The starting design is a 63-residue minibinder that lays two helices against a face, made largely of strands, of a 3-hydroxyacyl-CoA dehydrogenase from Microbacteriaceae. Its structures and outcomes all come from computation, not from an assay.

Target: MPTLLNAAQSETAESVIPIRSRASSPERAPRSPFEADDFFDFQPSLREELPDPAPLLENLAKSAFEIIAGARDLDQIARWVTDPVYRDLLRRVILGTRVRRRNNAPVPRPRVSVMSMTMFEPRDGVIEATILLNTHPRVRAVAIRLEGLDKRWRASVLAVL

Starting design: MTDEEIRATFRKMKAPLAVVFELIDEARRDGDPDRLELAVRFVHRQRENVYALYEAWRRERAQ

Folding the sequences together gives this model.
């Protein structure tokens, strides 16, 4: 499993590694340095502890496809997704299992690779990404929204199209 | 963000949309409303992303 880590480990604790510093709006924010909000929130917006999102995005995209196809256990990414995302994935897993049983189809062993990833940060601590996967034979798109909370990324949107 | 970087970002976003429009056509042909709904929501979200990038680009050029 270590190699797989790709994802799980990259988020790991040492991700107190700064990806951040965002910079929290800071560049732009301040109008008055002592506005009440600034005064009560004296944390310099230490978002530096959010890790590089790219490895997590790649792993989540590939894992989600594999989970829906029935080839990977949903619990492997459960800590990286919100409850609504988890429930949506579980529903798709259940439906896919029923379809395969109805068609007497075997559990597939998909081969999936990332073709491209487009990502931007619409707000501090939020990443919107679109990953294109080659799932042989088709290209699929995966939409992911990551939100940083408590020094870690969590997917609040994870949709395999 | 420089003008070239924003243009490169715009170009990168067009390819995913082209793929998703093909996926929409497939979902319609297959009669798969769940897949169709997901793909339509993706398009809507990408429109919002494009507007955000356009606003950033416009603001930088005004300076």
């Amino acid at each position: 499993m270590p190699t797989l880590l790709n994802a799980a480990q990259s988020e790991t604790a040492e991700s107190v590694i700064p990806i951040r510093s965002r910079a929290s709006s800071p560049e732009r924010a301040p109008r008055s340095p002592f506005e009440a909000d600034d005064f009560f929130d004296f944390q310099p917006s230490l978002r530096e502890e959010l890790p590089d999102p790219a490895p997590l995005l790649e792993n989540l995209a590939k894992s989600a496809f594999e989970i829906i196809a029935g080839a990977r256990d949903l619990d492997q990414i459960a800590r990286w997704v919100t409850d609504p995302v988890y429930r949506d994935l579980l529903r798709r897993v259940i439906l896919g299992t029923r379809v395969r049983r109805r068609n007497n189809a075997p559990v597939p062993r998909p081969r999936v690779s990332v073709m491209s990833m487009t990502m931007f940060e619409p707000r501090d601590g939020v990443i919107e990404a679109t990953i294109l996967l080659n799932t042989h034979p088709r290209v699929r798109a995966v939409a992911i929204r990551l939100e940083g909370l408590d020094k870690r990324w969590r997917a609040s949107v994870l949709a395999v199209l | 963000m420089t003008d070239e970087e924003i243009r490169a970002t715009f170009r990168k976003m067009k390819a995913p949309l082209a793929v998703v429009f093909e996926l929409i056509d497939e979902a319609r042909r297959d009669g798969d409303p769940d897949r169709l709904e997901l793909a339509v929501r993706f398009v809507h979200r990408q429109r919002e992303n494009v507007y955000a990038l356009y606003e950033a680009w416009r603001r930088e050029r005004a300076q």

Below, residues numbered above 63 are the target's and the rest are the binder's. On the first helix, P16 rests on T130, V19 on L132 and V139, and V20 and L23 on L161, while E26 forms a salt bridge with R138. On the second, F42 lies against T130, A143 and L161, R45 pairs with E128, and N49 touches F120. Each mutant is made from the template, meaning the best design so far, and compared with it.

After P to A at position 16 and A to I at position 56, how well does the binder bind?

Result: Probably far better than before. P16 rested on T130, whereas A16 meets L132. Position 56 had no steady contact, but isoleucine reaches F120 and P122, and A52 joins it on F120. Covering this hydrophobic patch plausibly helps, as may alanine's preference for helices, though their shares cannot be separated. This mutant becomes the template.

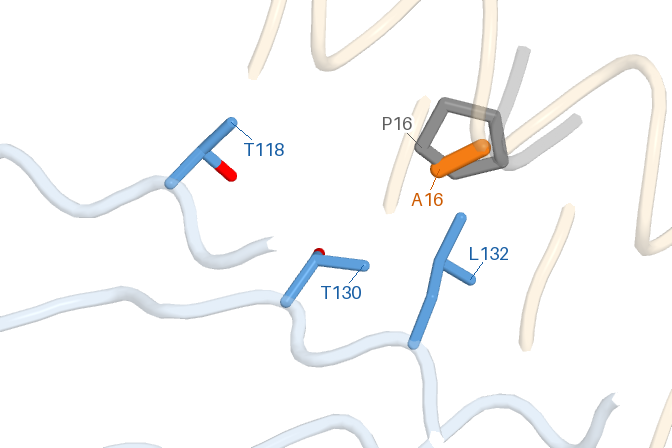
P to A at position 16 near T118, T130 and L132, with the old side chain gray, the new one orange and target residues blue. Here and below, any dashes link polar atoms that lie close in one sampled model; the text counts only contacts that most of the models share.

Does predicted binding rise after A to E at position 15 and L to F at position 53?

Result: Yes, it rises. Position 15 makes no steady contact either way. F53 keeps the leucine's partner, F120, and may suit it by offering an aromatic ring. M13 gains T118 and Q46 gains T130, while N49 loses a hydrogen bond to E128. Both substitutions carry forward.

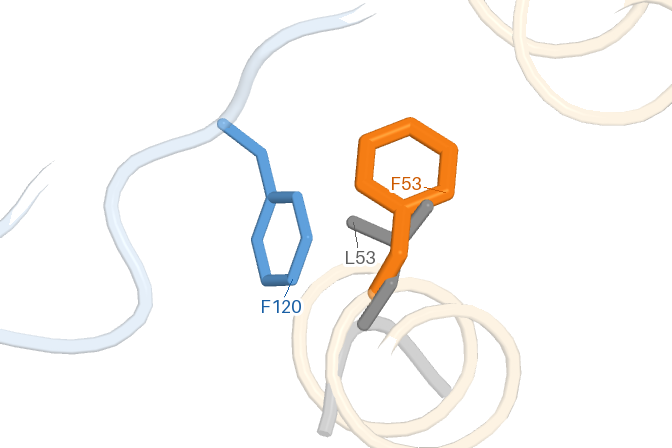
L to F at position 53, beside F120.

What do L to V at position 38 and F to Y at position 42 do to predicted affinity?

Result: They lower it sharply, leaving no reliable bound structure. In the template, L38 touches L161, and F42 spans T130, A141, V142, A143 and L161. Valine shortens the first side chain and tyrosine adds a hydroxyl in mostly nonpolar surroundings, so either could disturb the fit. The template stays.

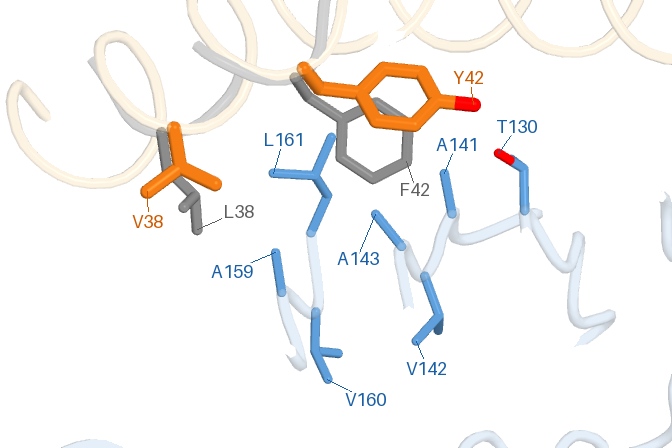
L to V at position 38 and F to Y at position 42, overlaid on the template's pose near T130, A143 and L161.

Do V to L at position 19 and Q to T at position 46 improve binding, or are they a liability?

Result: They are a large predicted liability, and the mutant finds no convincing placement. V19 sat against L132 and V139, and Q46 hydrogen-bonded to T130. Leucine branches differently and threonine may be too short for that bond, but the cause is unresolved. Neither is kept.

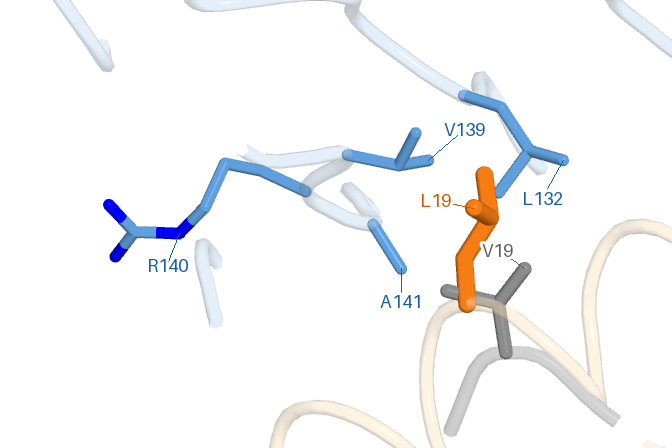
V to L at position 19, overlaid on the template's pose near L132 and V139.

With K to I at position 12 and Q to K at position 46, is the mutant expected to bind more tightly than the template?

Result: No, much more weakly, and its position on the target becomes uncertain. K12 lay along T118, where a stiff, branched isoleucine may fit poorly. Lysine at 46 puts a charge where a neutral amide bonded to T130. Both are dropped.

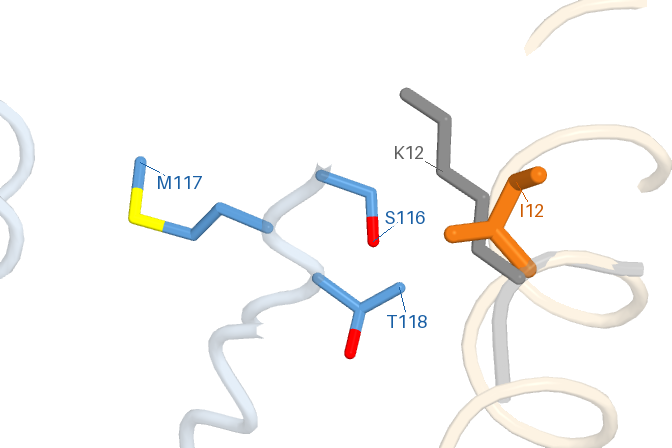
K to I at position 12, overlaid on the template's pose near S116, M117 and T118.

In which direction do A to G at position 16 and F to I at position 42 shift affinity?

Result: Downward; affinity likely drops steeply, and no dependable pose emerges. Glycine removes the methyl group that touched L132 and can loosen a helix. Isoleucine probably cannot cover the broad surface under the F42 ring. The template stands.

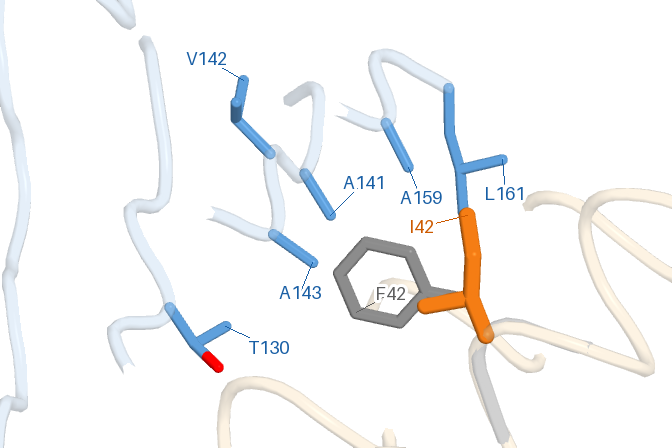
F to I at position 42, overlaid on the template's pose near T130, A141, A143 and L161.

After F to Y at position 42 and F to L at position 53, how well does the binder bind?

Result: Probably less well than before. Y42 hydrogen-bonds to T130 but gives up A141 and V142, while L53 stays on F120. The binder shifts: A16 trades L132 for T130, L23 gains R140 and A141, and T9 and A39 lose their contacts. The new bond apparently does not repay the altered packing, and the mutant is discarded.

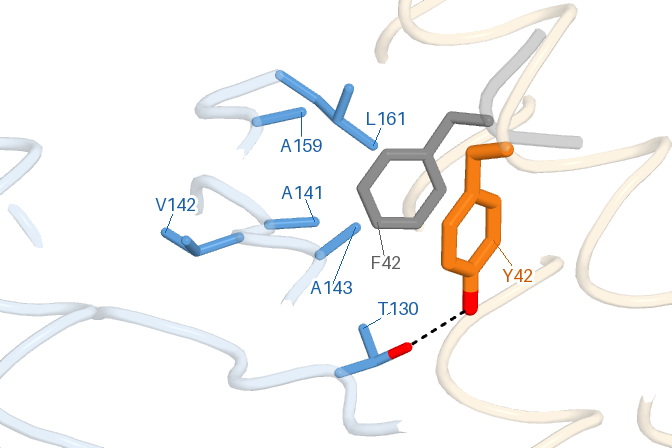
F to Y at position 42, among T130, A141, V142, A143 and L161.

Does predicted binding rise after A to I at position 52 and F to M at position 53?

Result: No, it falls a long way. Both positions still touch F120, and I52 adds P122. Yet the pose moves, and although L23 gains R140, M13 loses T118, A39 loses L161 and F42 loses A141. Extra bulk at 52 may lever the binder out of place. Neither substitution is retained.

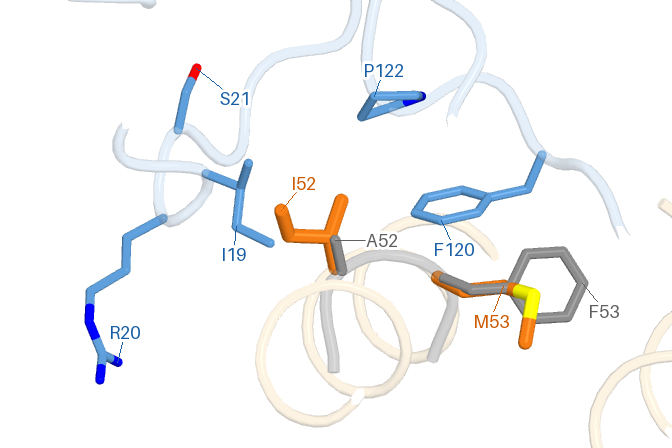
A to I at position 52 and F to M at position 53 near F120 and P122, with the template overlaid on the new pose.

What do A to Y at position 39 and F to M at position 42 do to predicted affinity?

Result: They lower it greatly, and no trustworthy complex forms. A39 already touched L161, so a tyrosine may lack room there. Methionine is hydrophobic but lacks the flat, rigid face of F42. The template is unchanged.

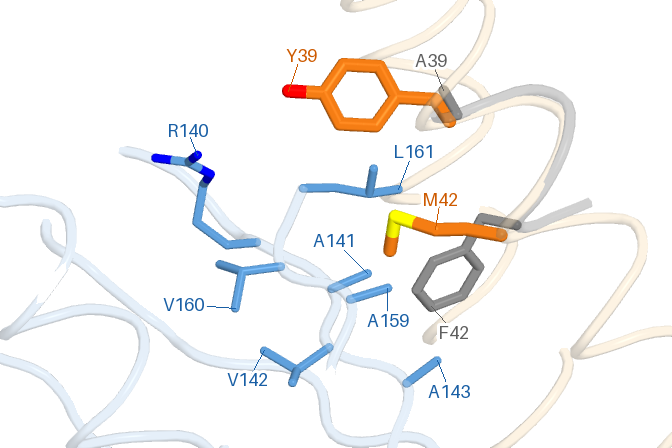
A to Y at position 39 and F to M at position 42, overlaid on the template's pose near A141, A143 and L161.

Do A to Q at position 39 and F to P at position 53 improve binding, or are they a liability?

Result: They are predicted to be a severe liability, with no clear docking position. Glutamine brings a longer, polar group toward L161. Proline removes the ring that met F120 and tends to break a helix, which could be damaging enough alone. Both are set aside.

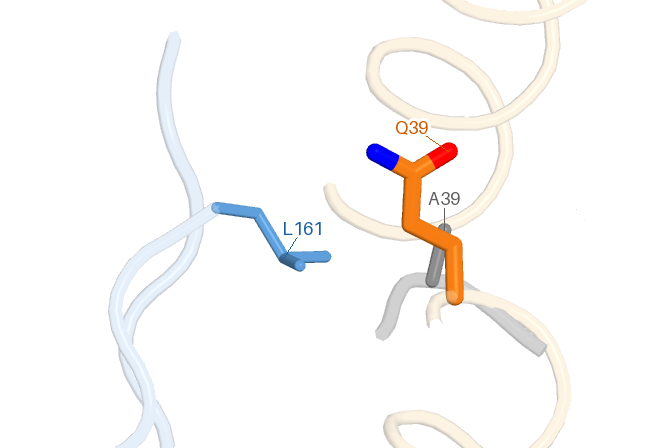
A to Q at position 39, overlaid on the template's pose beside L161.

With F to M at position 42 and N to F at position 49, is the mutant expected to bind more tightly than the template?

Result: No, far more weakly, without a reliable pose. N49 lay between F120 and E128, and phenylalanine might suit the former while crowding the charged latter. Methionine at 42 has now appeared in two such losses, which casts suspicion on it without isolating it. The template remains.

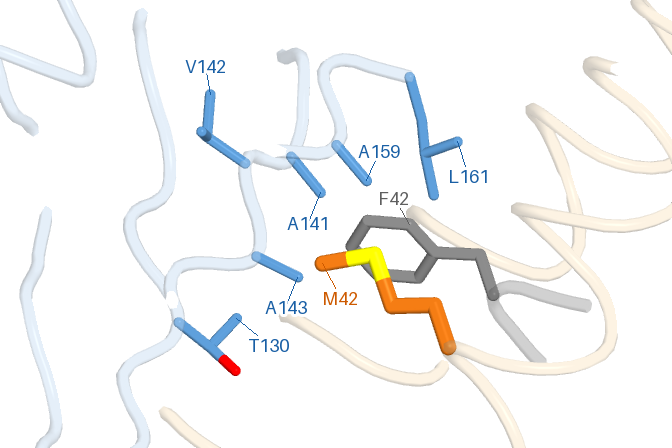
F to M at position 42, near T130, A141, A143 and L161.

In which direction do M to L at position 13 and L to M at position 23 shift affinity?

Result: Downward; affinity likely drops heavily, and the binder's placement is unresolved. M13 spanned T118 and F120, and L23 touched L161. Both substitutions preserve hydrophobic character, so reach and shape may be what matters here. Neither carries forward.

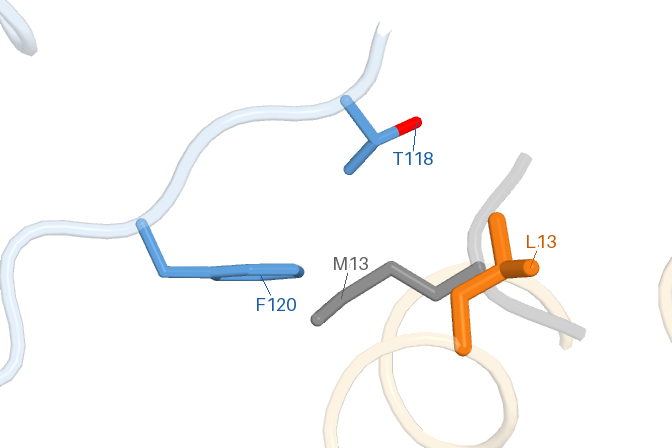
M to L at position 13, near T118 and F120.

After R to Y at position 45 and N to R at position 49, how well does the binder bind?

Result: Probably less well than before. Y45 replaces the salt bridge to E128 with a hydrogen bond, keeps V157 and adds A143. R49 takes over the salt bridge and hydrogen-bonds to T130 and the A129 backbone. The pose shifts, but these richer contacts do not explain the decline. The template stays.

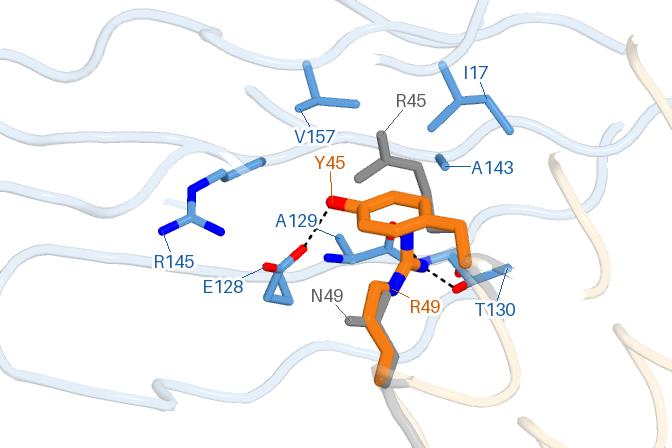
R to Y at position 45 and N to R at position 49 near E128, A129, T130 and V157, with the template overlaid on the new pose.

Does predicted binding rise after V to I at position 19 and E to Q at position 26?

Result: No, it stays about flat. Despite a shift in pose, I19 keeps L132 and V139, perhaps because it branches as valine does. Q26 hydrogen-bonds to R138 in place of the salt bridge, suggesting that the charge is dispensable. The template is retained.

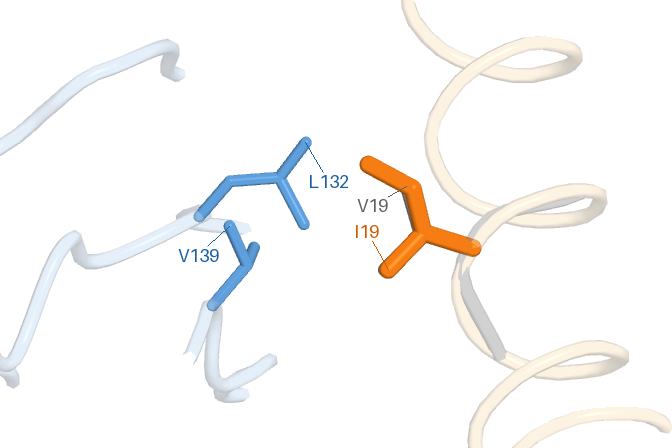
V to I at position 19 near L132 and V139, with the template overlaid on the new pose.

What do N to Y at position 49 and F to V at position 53 do to predicted affinity?

Result: They lower it substantially. Y49 leaves F120 for E128, A129 and T130, forming hydrogen bonds there, and V53 no longer holds F120. As the binder moves, M13 also loses F120 and A39 loses L161. Uncovering F120 is a plausible cause, and the mutant is dropped.

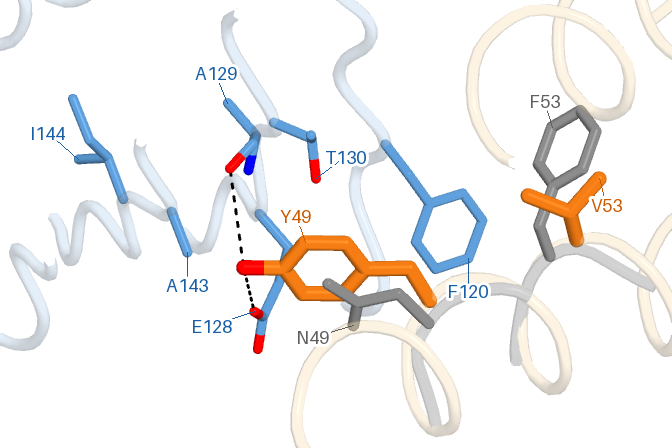
N to Y at position 49 and F to V at position 53 near F120, E128 and T130, with the template overlaid on the new pose.

Do A to G at position 39 and E to K at position 60 improve binding, or are they a liability?

Result: They improve predicted binding. G39 only grazes L161, where alanine pressed against it, and L23 gains R140. Position 60 has no steady contact with either charge. Glycine may let the helices settle closer, but the contacts do not establish which substitution helps. This mutant becomes the template.

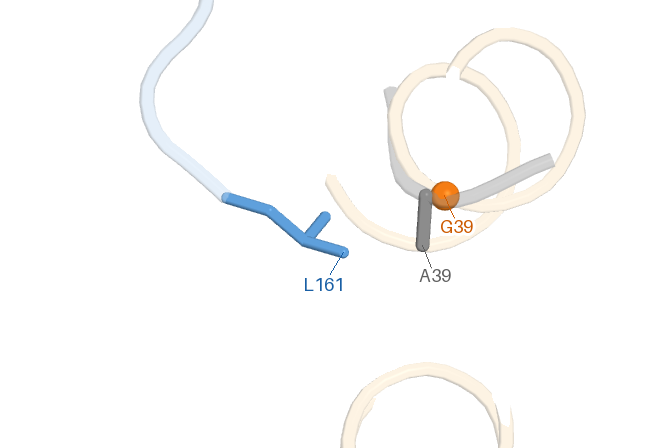
A to G at position 39 beside L161, with the earlier design overlaid on the new pose.

With Q to L at position 46 and F to L at position 53, is the mutant expected to bind more tightly than the template?

Result: No, binding is essentially unchanged. L46 loses the hydrogen bond and hardly reaches T130, while L53 still meets F120. M13 loses T118, and the salt bridge from R45 to E128 disappears. Neither the Q46 bond nor a ring at 53 therefore seems essential. The template stands.

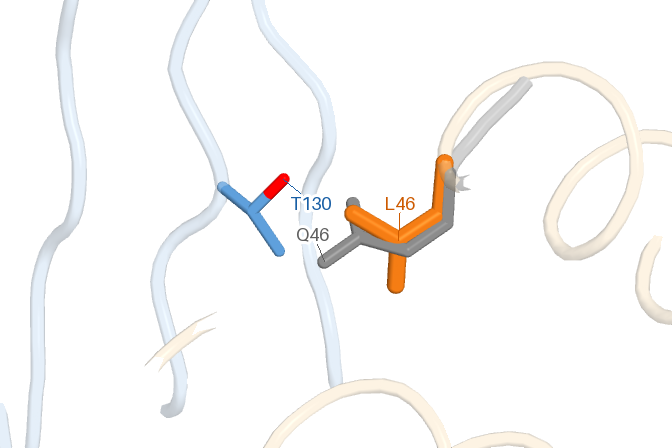
Q to L at position 46, beside T130.

In which direction do L to F at position 38 and Y to I at position 54 shift affinity?

Result: Downward; affinity likely drops. F38 extends from L161 to A159 and V160, while position 54 remains without steady contact. On the first helix, T9 and M13 lose T118 and A16 loses L132, so the larger ring may gain its contacts at that helix's expense. Neither substitution is kept.

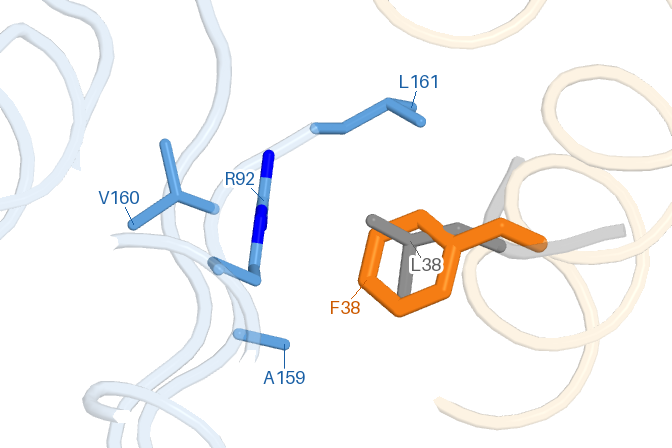
L to F at position 38, near A159, V160 and L161.

After K to V at position 12 and Y to F at position 51, how well does the binder bind?

Result: Probably far less well than before. V12 keeps T118 and adds T130, and position 51 makes no steady contact either way. The pose changes: E15 takes up L132 as A16 and V19 lose it, V19 gains R140, and M13 leaves T118. Exchanging nonpolar partners for a glutamate at L132 may explain the loss. The template is unchanged.

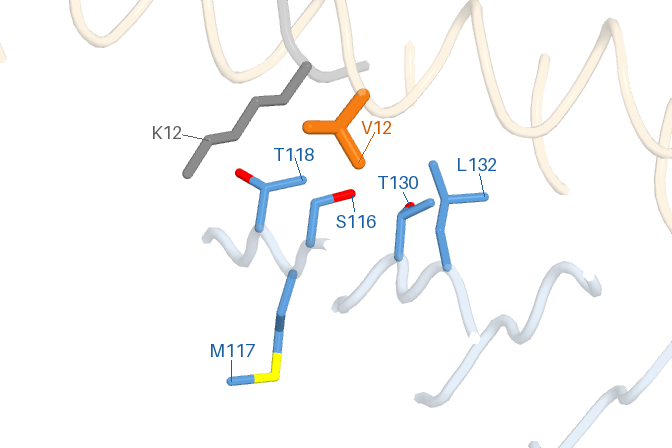
K to V at position 12, near T118, T130 and L132.

The best design overall carries E15, A16, G39, F53, I56 and K60, and is predicted to bind far better than the start, with a confidently modelled interface.

Final design: MTDEEIRATFRKMKEALAVVFELIDEARRDGDPDRLELGVRFVHRQRENVYAFYEIWRRKRAQ

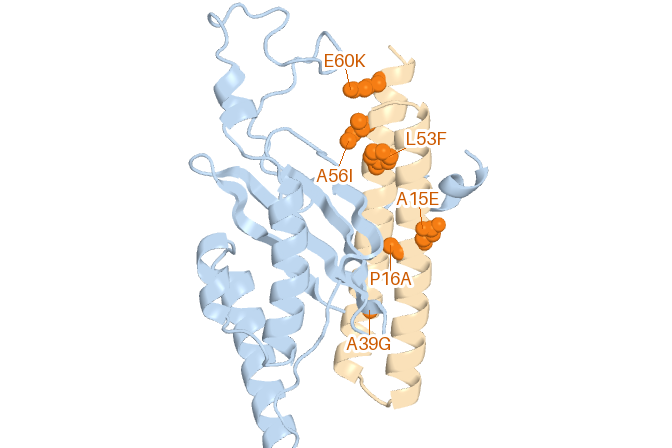
The final complex, with the target pale blue, the binder pale orange and side chains that differ from the start as orange spheres.

Because substitutions came in pairs, preferences at single positions are inferences. The predictions favor phenylalanine at 42, spread over T130, A141 to A143 and L161, with V20, L23 and L38 around L161 and a very small residue at 39. They favor hydrophobic cover for F120 and P122 from M13, a small A52, phenylalanine or leucine at 53 and isoleucine at 56. Along the first helix, they favor K12 on T118, alanine at 16 on L132, and valine or isoleucine at 19 on L132 and V139. R45 and N49 suit E128, while the salt bridge at 26 and the hydrogen bond at 46 look more negotiable.

The predictions disfavor replacing F42, enlarging positions 39, 49 or 52, resizing L38, and putting branched side chains at 12 or valine or proline at 53. Above all, they warn against buying a new local contact at the cost of the packing that seats both helices on the target.